Target, bleomycin resistance protein from bacteria: MARSPANGALAAVPPALAWHNGSMPDSADSALEPALVPEFLVTNLDASLAFWRDLCGFTVLYDRPEERFAYLTLGSAHLMLEEIGDGRHWITAPLELPFGRGINFQISVPDAEGLAASMSAADIPFFLPLETTWYRVGDEETGVTQFIVTDPDGYLVRFQSSLGRRPLRVSAA

Starting binder, a nanobody: EVQLVESGGGLVQAGESLRLSCAASGSDVFILVMGWYRQPPGKQREGVAAISNYGNTIYAESVKGRFAISKANAKNTVYLQMNSLRPEDTAVYYCKVSSILNEYWGQGTQVTVSS

A model of the two together, with the target as the first chain:
Amino acid sequence: MARSPANGALAAVPPALAWHNGSMPDSADSALEPALVPEFLVTNLDASLAFWRDLCGFTVLYDRPEERFAYLTLGSAHLMLEEIGDGRHWITAPLELPFGRGINFQISVPDAEGLAASMSAADIPFFLPLETTWYRVGDEETGVTQFIVTDPDGYLVRFQSSLGRRPLRVSAA
Amino acid sequence: EVQLVESGGGLVQAGESLRLSCAASGSDVFILVMGWYRQPPGKQREGVAAISNYGNTIYAESVKGRFAISKANAKNTVYLQMNSLRPEDTAVYYCKVSSILNEYWGQGTQVTVSS
């Protein structure tokens, strides 16, 4: 089985092969199935969809409106939204705003600058304004343009676009 | 640093209403959430209501339908409208403001509901 190398946060591979009891899904579907899908408990599903779908460009892959639930994708990024209610909830402590304390979600997008402009146009305040940062990775650096906002319930989201890699500068010293 | 000024508490009879307010002032901070907690006599502090900077709200089950939280964005002020008050609502009510780095608490205001 060949694995496509991927640049960016999530690797995808053109799959070809079956690993399961029955037939493997076709290669595109298998390559795009994420191993980790966060589920966000939210106070108001419509408000969350206005942010994630309408402003950020996620697509609803499927939903269950009677359960106040939606499954969203943007490229290889997958997340679930479920409105808090009387049903079963996977909570470790009473929920208090802001939600998601101690975690943040980095999501790769094709154009972080354009998305930041959309956030500004919608009067979304920035937790971290648009910036460019280079991180050391071995003997190279990887560059990103990024910004951080919160969603309507306080979940931190870092949107970033890759600027590629460059060698570390060693000659001038 | 954020300073919180609370007002609106007092003594009322069951079935009456009160409106609490809390104004946040001080150094410029990114405020995420403003809300209210209460501490009934002899009990631990509990959450009452909160509102995000997007306007999303959450309420304790015991106050849903009776209490309403709102805010005035230009003034960094949060309000708690408390209707149909009951003796079990008697507590010290605290304003809480959560920013990027810190949580701030008000001094508390007494609400007493007589039967």

The site is mostly loops. One stretch of the target presents Glu96, Leu97, Pro98 and Phe99, another carries Ile124, Pro125 and Phe127, and a third runs from Thr150 to Asp153, with the helical Phe51 nearby. The nanobody meets them with its three binding loops, CDR1, CDR2 and CDR3, and its framework residue Tyr37. Numbering is sequential along each chain and follows no antibody scheme.

Every structure and binding outcome here is computed, and nothing has been measured. Each round mutates the working design, the best so far, and is compared with it.

## Round 1: position 58

Mutating isoleucine 58 to valine has a large negative effect on predicted binding. In CDR2, Ile58 rests against the target's Leu97 and Phe99, whereas the variant cannot be placed reliably on the target. Valine is one carbon shorter and may fail to reach this hydrophobic patch. Ile58 stays.

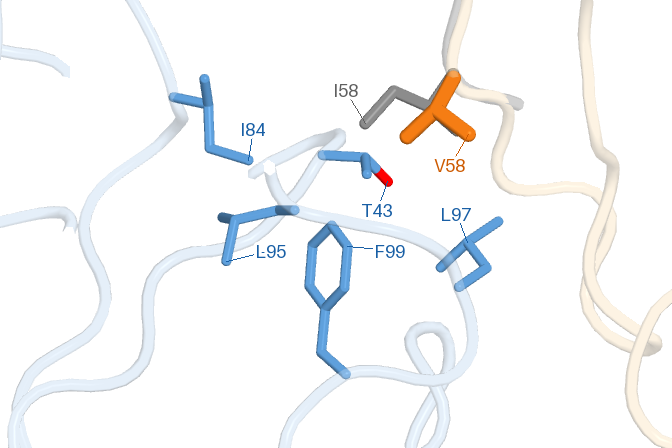
Isoleucine 58 to valine near the target's Leu97 and Phe99, with the old side chain gray, the new one orange and target residues blue. These views use one predicted model apiece and draw its polar contacts as dashes; the text follows the consensus of the predictions, so the two can differ.

## Round 2: positions 30 and 54

After phenylalanine 30 to tyrosine and tyrosine 54 to isoleucine, modelled binding drops sharply. Phe30, in CDR1, lies against the target's Pro125 and Phe127. Tyr54, in CDR2, contacts the target's Phe51, Ile124, Thr150, Asp151 and Pro152, and hydrogen bonds to the Thr150 backbone. No dependable complex emerges, and this round cannot separate the added hydroxyl from the lost ring. Both mutations are dropped.

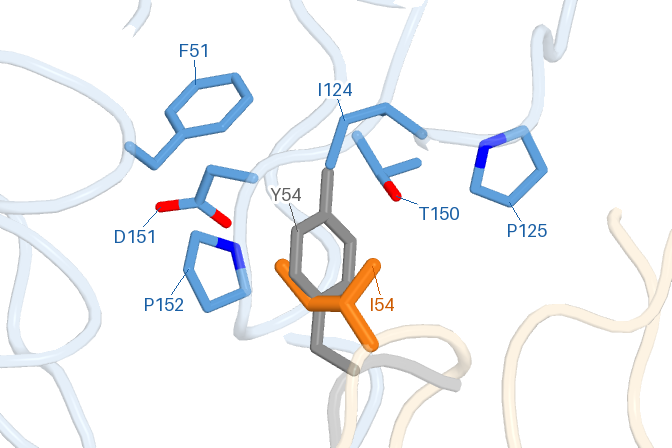
Tyrosine 54 to isoleucine, with the target's Phe51, Ile124 and Pro152.

## Round 3: position 50

With alanine 50 changed to leucine, the nanobody is predicted to bind far less tightly. The small methyl of Ala50, in CDR2, touches the target's Leu97. The variant's placement is uncertain, plausibly because leucine needs more room than this spot offers. Ala50 remains.

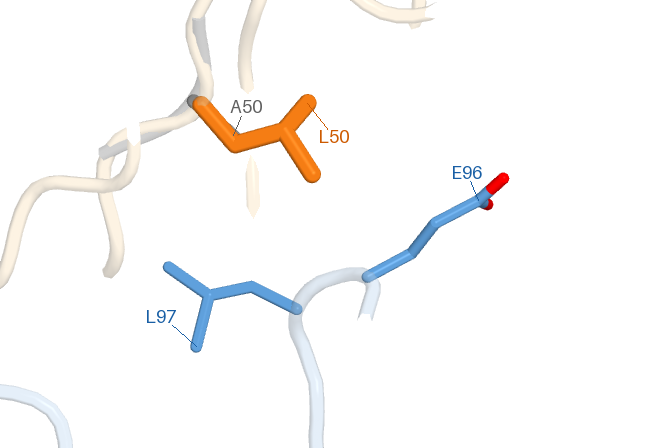
Alanine 50 to leucine, laid onto the earlier design's pose beside the target's Glu96 and Leu97.

## Round 4: position 52

There is reason to expect that serine 52 to threonine strengthens binding. Ser52, in CDR2, hydrogen bonds to the backbone of the target's Pro152. Threonine keeps that bond and adds contact with the target's Leu97, while the binder's Ile58 now reaches the target's Ile84. An extra methyl probably supplies packing without sacrificing the hydroxyl. Thr52 joins the working design.

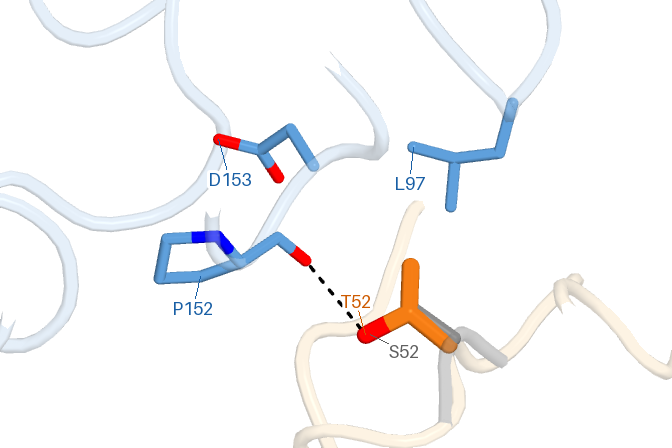
Serine 52 to threonine, with the target's Leu97, Pro152 and Asp153.

## Round 5: position 54

Tyrosine 54 to threonine is predicted to weaken binding greatly. Tyrosine spans the target's surface from Phe51 and Ile124 to Pro152, but the threonine variant finds no convincing position on the target. A short, branched side chain probably cannot cover the same area. Tyr54 is retained.

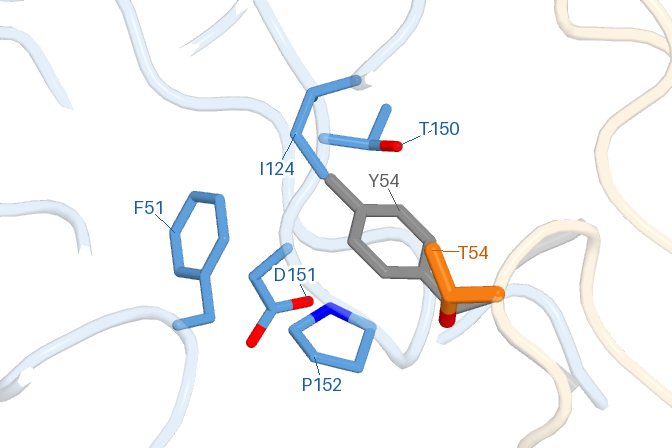
Tyrosine 54 to threonine, with the target's Phe51, Ile124 and Thr150.

## Round 6: positions 52 and 53

The variant combining threonine 52 to phenylalanine with asparagine 53 to leucine is judged far worse in predicted binding. In CDR2, Thr52 contacts the target's Leu97 and bonds to its Pro152 backbone, while Asn53 only grazes its Pro125 and Thr150. The new complex is too uncertain to read. Phenylalanine removes the hydroxyl and may crowd the site, but leucine could also contribute. Neither is kept.

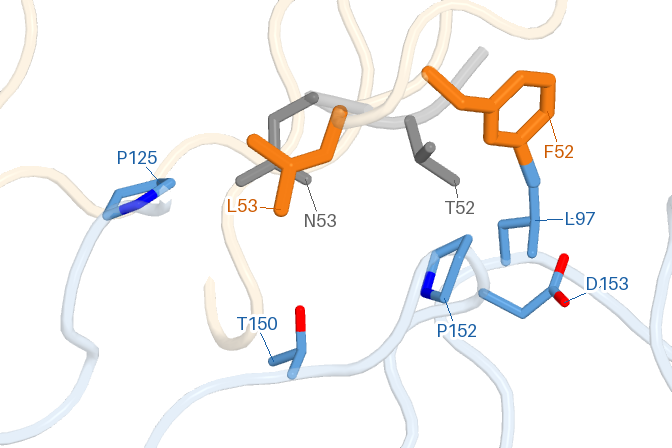
Threonine 52 to phenylalanine and asparagine 53 to leucine, with the target's Leu97, Pro125, Thr150 and Pro152.

## Round 7: position 54

The effect of tyrosine 54 to valine on modelled target engagement is a steep reduction. Of tyrosine's partners on the target, valine keeps only Pro152. The Thr150 hydrogen bond disappears, and the binder's Ile58 loses the target's Ile84. A small hydrophobic group seems insufficient here, and the mutation is discarded.

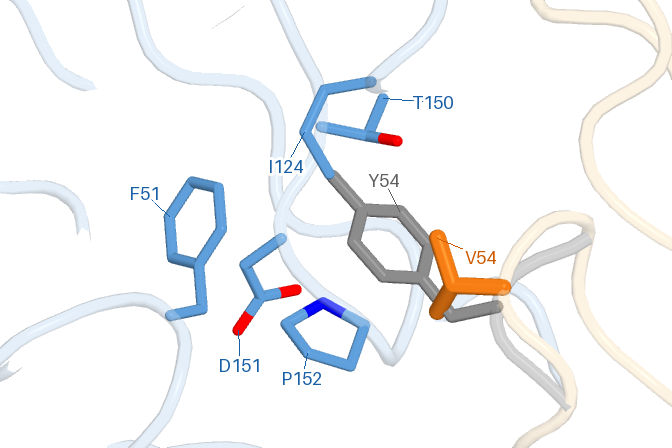
Tyrosine 54 to valine, with the target's Phe51, Ile124 and Pro152.

## Round 8: position 54

With tyrosine 54 to isoleucine alone, computed binding moves far downward. Isoleucine retains the target's Ile124, Asp151 and Pro152 but misses Phe51 and Thr150, and the binder's Ile58 again loses the target's Ile84. A branched chain appears to be a poor substitute for a flat ring. This mutation could account for round 2, leaving tyrosine at position 30 an open question. The working design is unchanged.

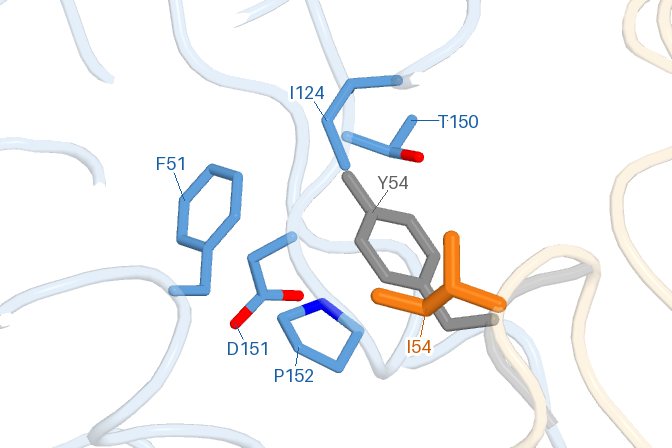
Tyrosine 54 to isoleucine, with the target's Ile124, Asp151 and Pro152.

## Round 9: positions 50 and 54

Following alanine 50 to threonine and tyrosine 54 to glutamate, the nanobody is expected to bind much less tightly. Ala50 only brushes the target's Leu97 in the working design, while Tyr54 has its full set of contacts. The variant yields no trustworthy pose. Glutamate would put a negative charge near hydrophobic residues and the target's Asp151, a likely penalty, though threonine's share is unknown. Both are set aside.

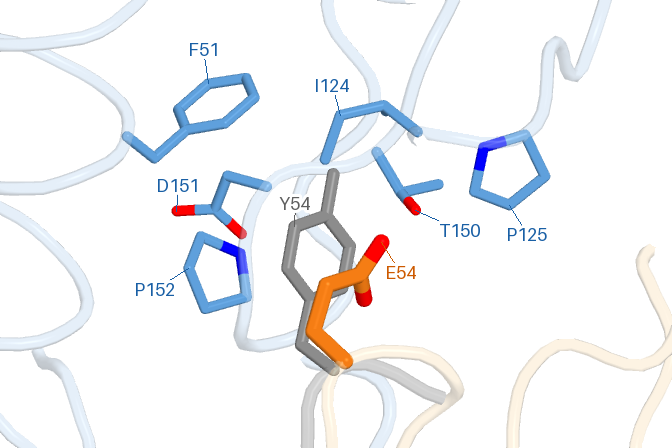
Tyrosine 54 to glutamate, with the target's Phe51, Ile124 and Asp151.

## Round 10: position 58

Isoleucine 58 to leucine is expected to make binding stronger. Leucine keeps the target's Leu97 and Phe99, gives up Ile84, and gains Thr43 and Glu96. The two side chains are the same size, but leucine branches farther from the backbone. Together with valine's result, this suggests that reach and shape matter here. Leu58 is carried forward.

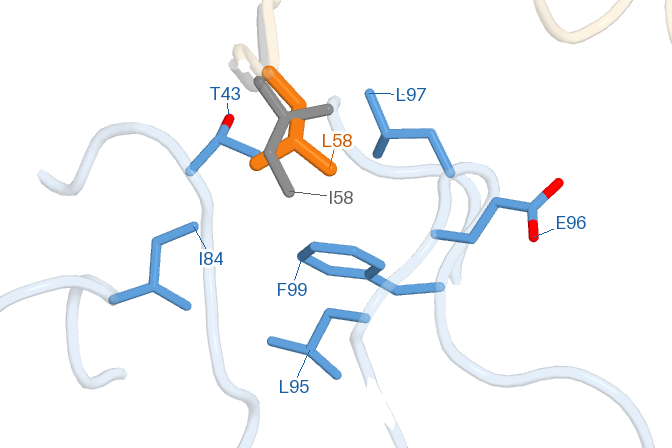
Isoleucine 58 to leucine, with the target's Thr43, Glu96, Leu97 and Phe99.

## Round 11: position 54

Tyrosine 54 to phenylalanine leaves predicted binding about the same. The ring still meets the target's Phe51, Ile124, Asp151 and Pro152, although the contact and hydrogen bond with Thr150 are gone. This implies that the aromatic ring does most of the work and the hydroxyl is dispensable. With no clear gain, Tyr54 stays.

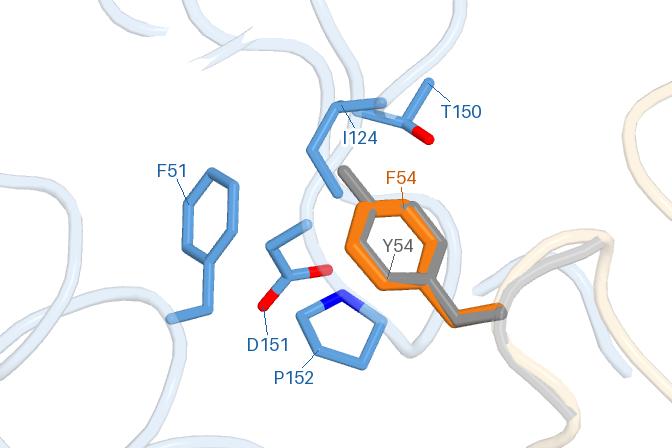
Tyrosine 54 to phenylalanine, with the target's Phe51, Ile124, Thr150 and Pro152.

## Round 12: positions 29 and 32

The variant with valine 29 to serine and leucine 32 to isoleucine is judged better in modelled binding. Both sit in CDR1. Position 29 has no consistent target contact before or after. Leu32 only skims the target's Pro98 and Thr150, whereas Ile32 settles against Pro98. That packing may help, but serine could also affect the loop's shape or solvation, so neither earns sole credit. Both enter the working design.

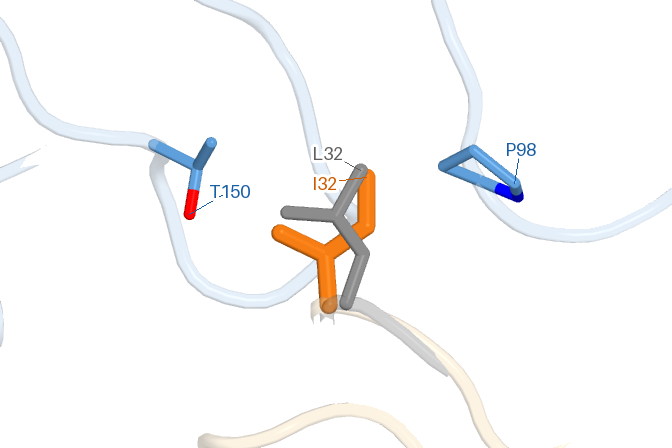
Leucine 32 to isoleucine, with the target's Pro98 and Thr150.

## Round 13: position 54

Changing tyrosine 54 to asparagine greatly reduces predicted engagement. Asparagine holds on to the target's Pro152 alone, and the binder's Thr52 loses a contact it now has with the target's Asp153. A small polar amide apparently cannot replace the ring's broad surface. The mutation is not adopted.

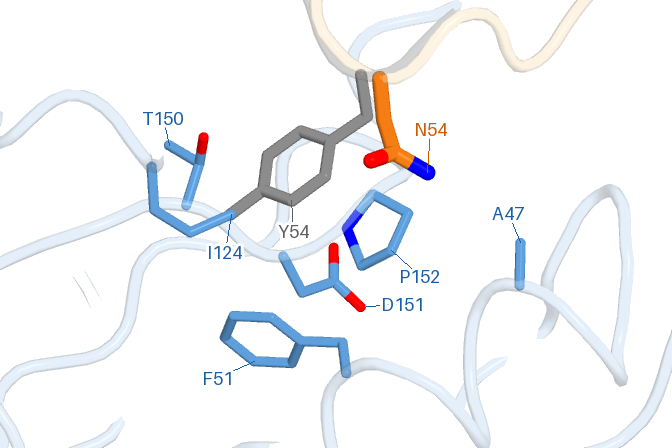
Tyrosine 54 to asparagine, with the target's Phe51, Ile124 and Pro152.

## Round 14: position 54

When tyrosine 54 to threonine is tried on the updated working design, modelled binding falls steeply. This time the contacts can be read: tyrosine's whole network shrinks to a glancing touch on the target's Pro152. The gains elsewhere do not appear to compensate for the missing ring, so Tyr54 remains.

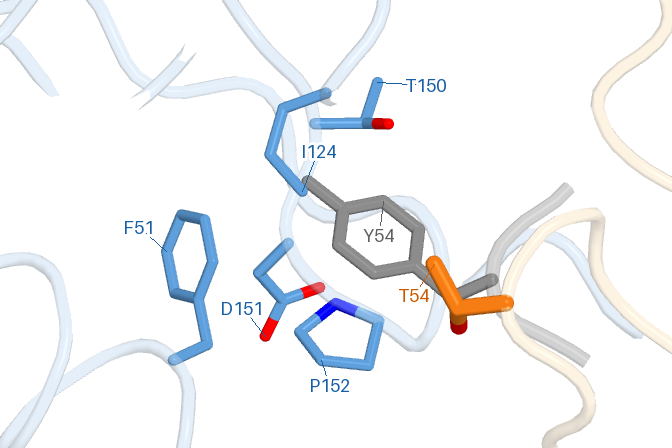
Tyrosine 54 to threonine, with the target's Phe51, Thr150 and Pro152.

## Round 15: position 30

After phenylalanine 30 to serine, the nanobody is predicted to bind less tightly. Phe30 now lies against the target's Pro125, Phe126 and Phe127. Serine makes no lasting contact, and the binder's Thr52 also loses the target's Asp153. Removing the ring probably uncovers this hydrophobic patch, although the penalty is milder than for ring removal at position 54. Phe30 is kept.

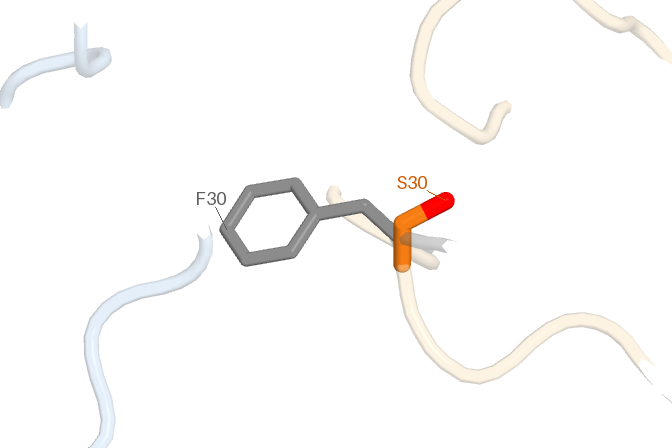
Phenylalanine 30 to serine, with the old binder laid onto the new pose and no target residue close enough to draw.

## The final design

The best design overall comes from round 12: EVQLVESGGGLVQAGESLRLSCAASGSDSFIIVMGWYRQPPGKQREGVAAITNYGNTLYAESVKGRFAISKANAKNTVYLQMNSLRPEDTAVYYCKVSSILNEYWGQGTQVTVSS

It carries valine 29 to serine, leucine 32 to isoleucine, serine 52 to threonine and isoleucine 58 to leucine. Its predicted binding is far better than that of the starting nanobody, and its interface is modelled with confidence.

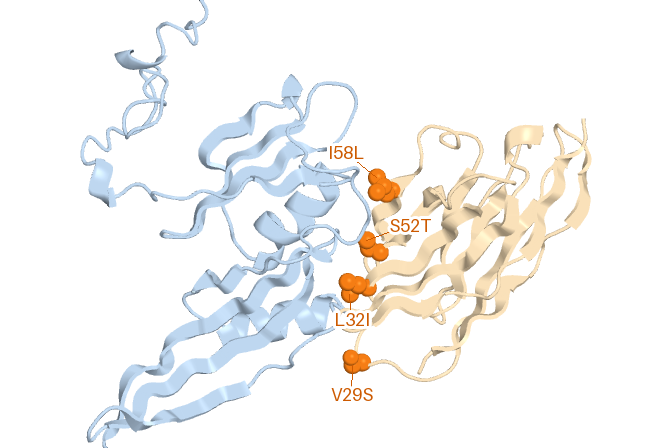
The whole final complex, with the target pale blue, the binder pale orange and side chains that differ from the start as orange spheres.

## What this target wants

The predictions favor, above all, an aromatic ring at binder position 54, against the target's Phe51, Ile124, Asp151 and Pro152. Tyrosine and phenylalanine serve about equally. A second ring, Phe30, suits the target's Pro125, Phe126 and Phe127.

Around the target's Leu97, they favor closely fitted side chains: a small alanine at binder position 50, leucine at 58, and threonine at 52, which combines packing with a hydrogen bond to the target's Pro152 backbone. Ile32 fits against the target's Pro98, though it is tested only together with Ser29.

Other binder contacts persist but go untested: Val33 with the target's Leu97 and Pro98, Ile100 with Phe127, and hydrogen bonds from Tyr37 to Glu96 and from Asn56 to Thr43 and Asp153. The binder's Lys96 ends without its initial salt bridge to the target's Glu96 and remains near the like-charged Arg101.

The predictions argue against valine at 58, leucine at 50, serine at 30, phenylalanine at 52 paired with leucine at 53, and every non-aromatic replacement tried at 54.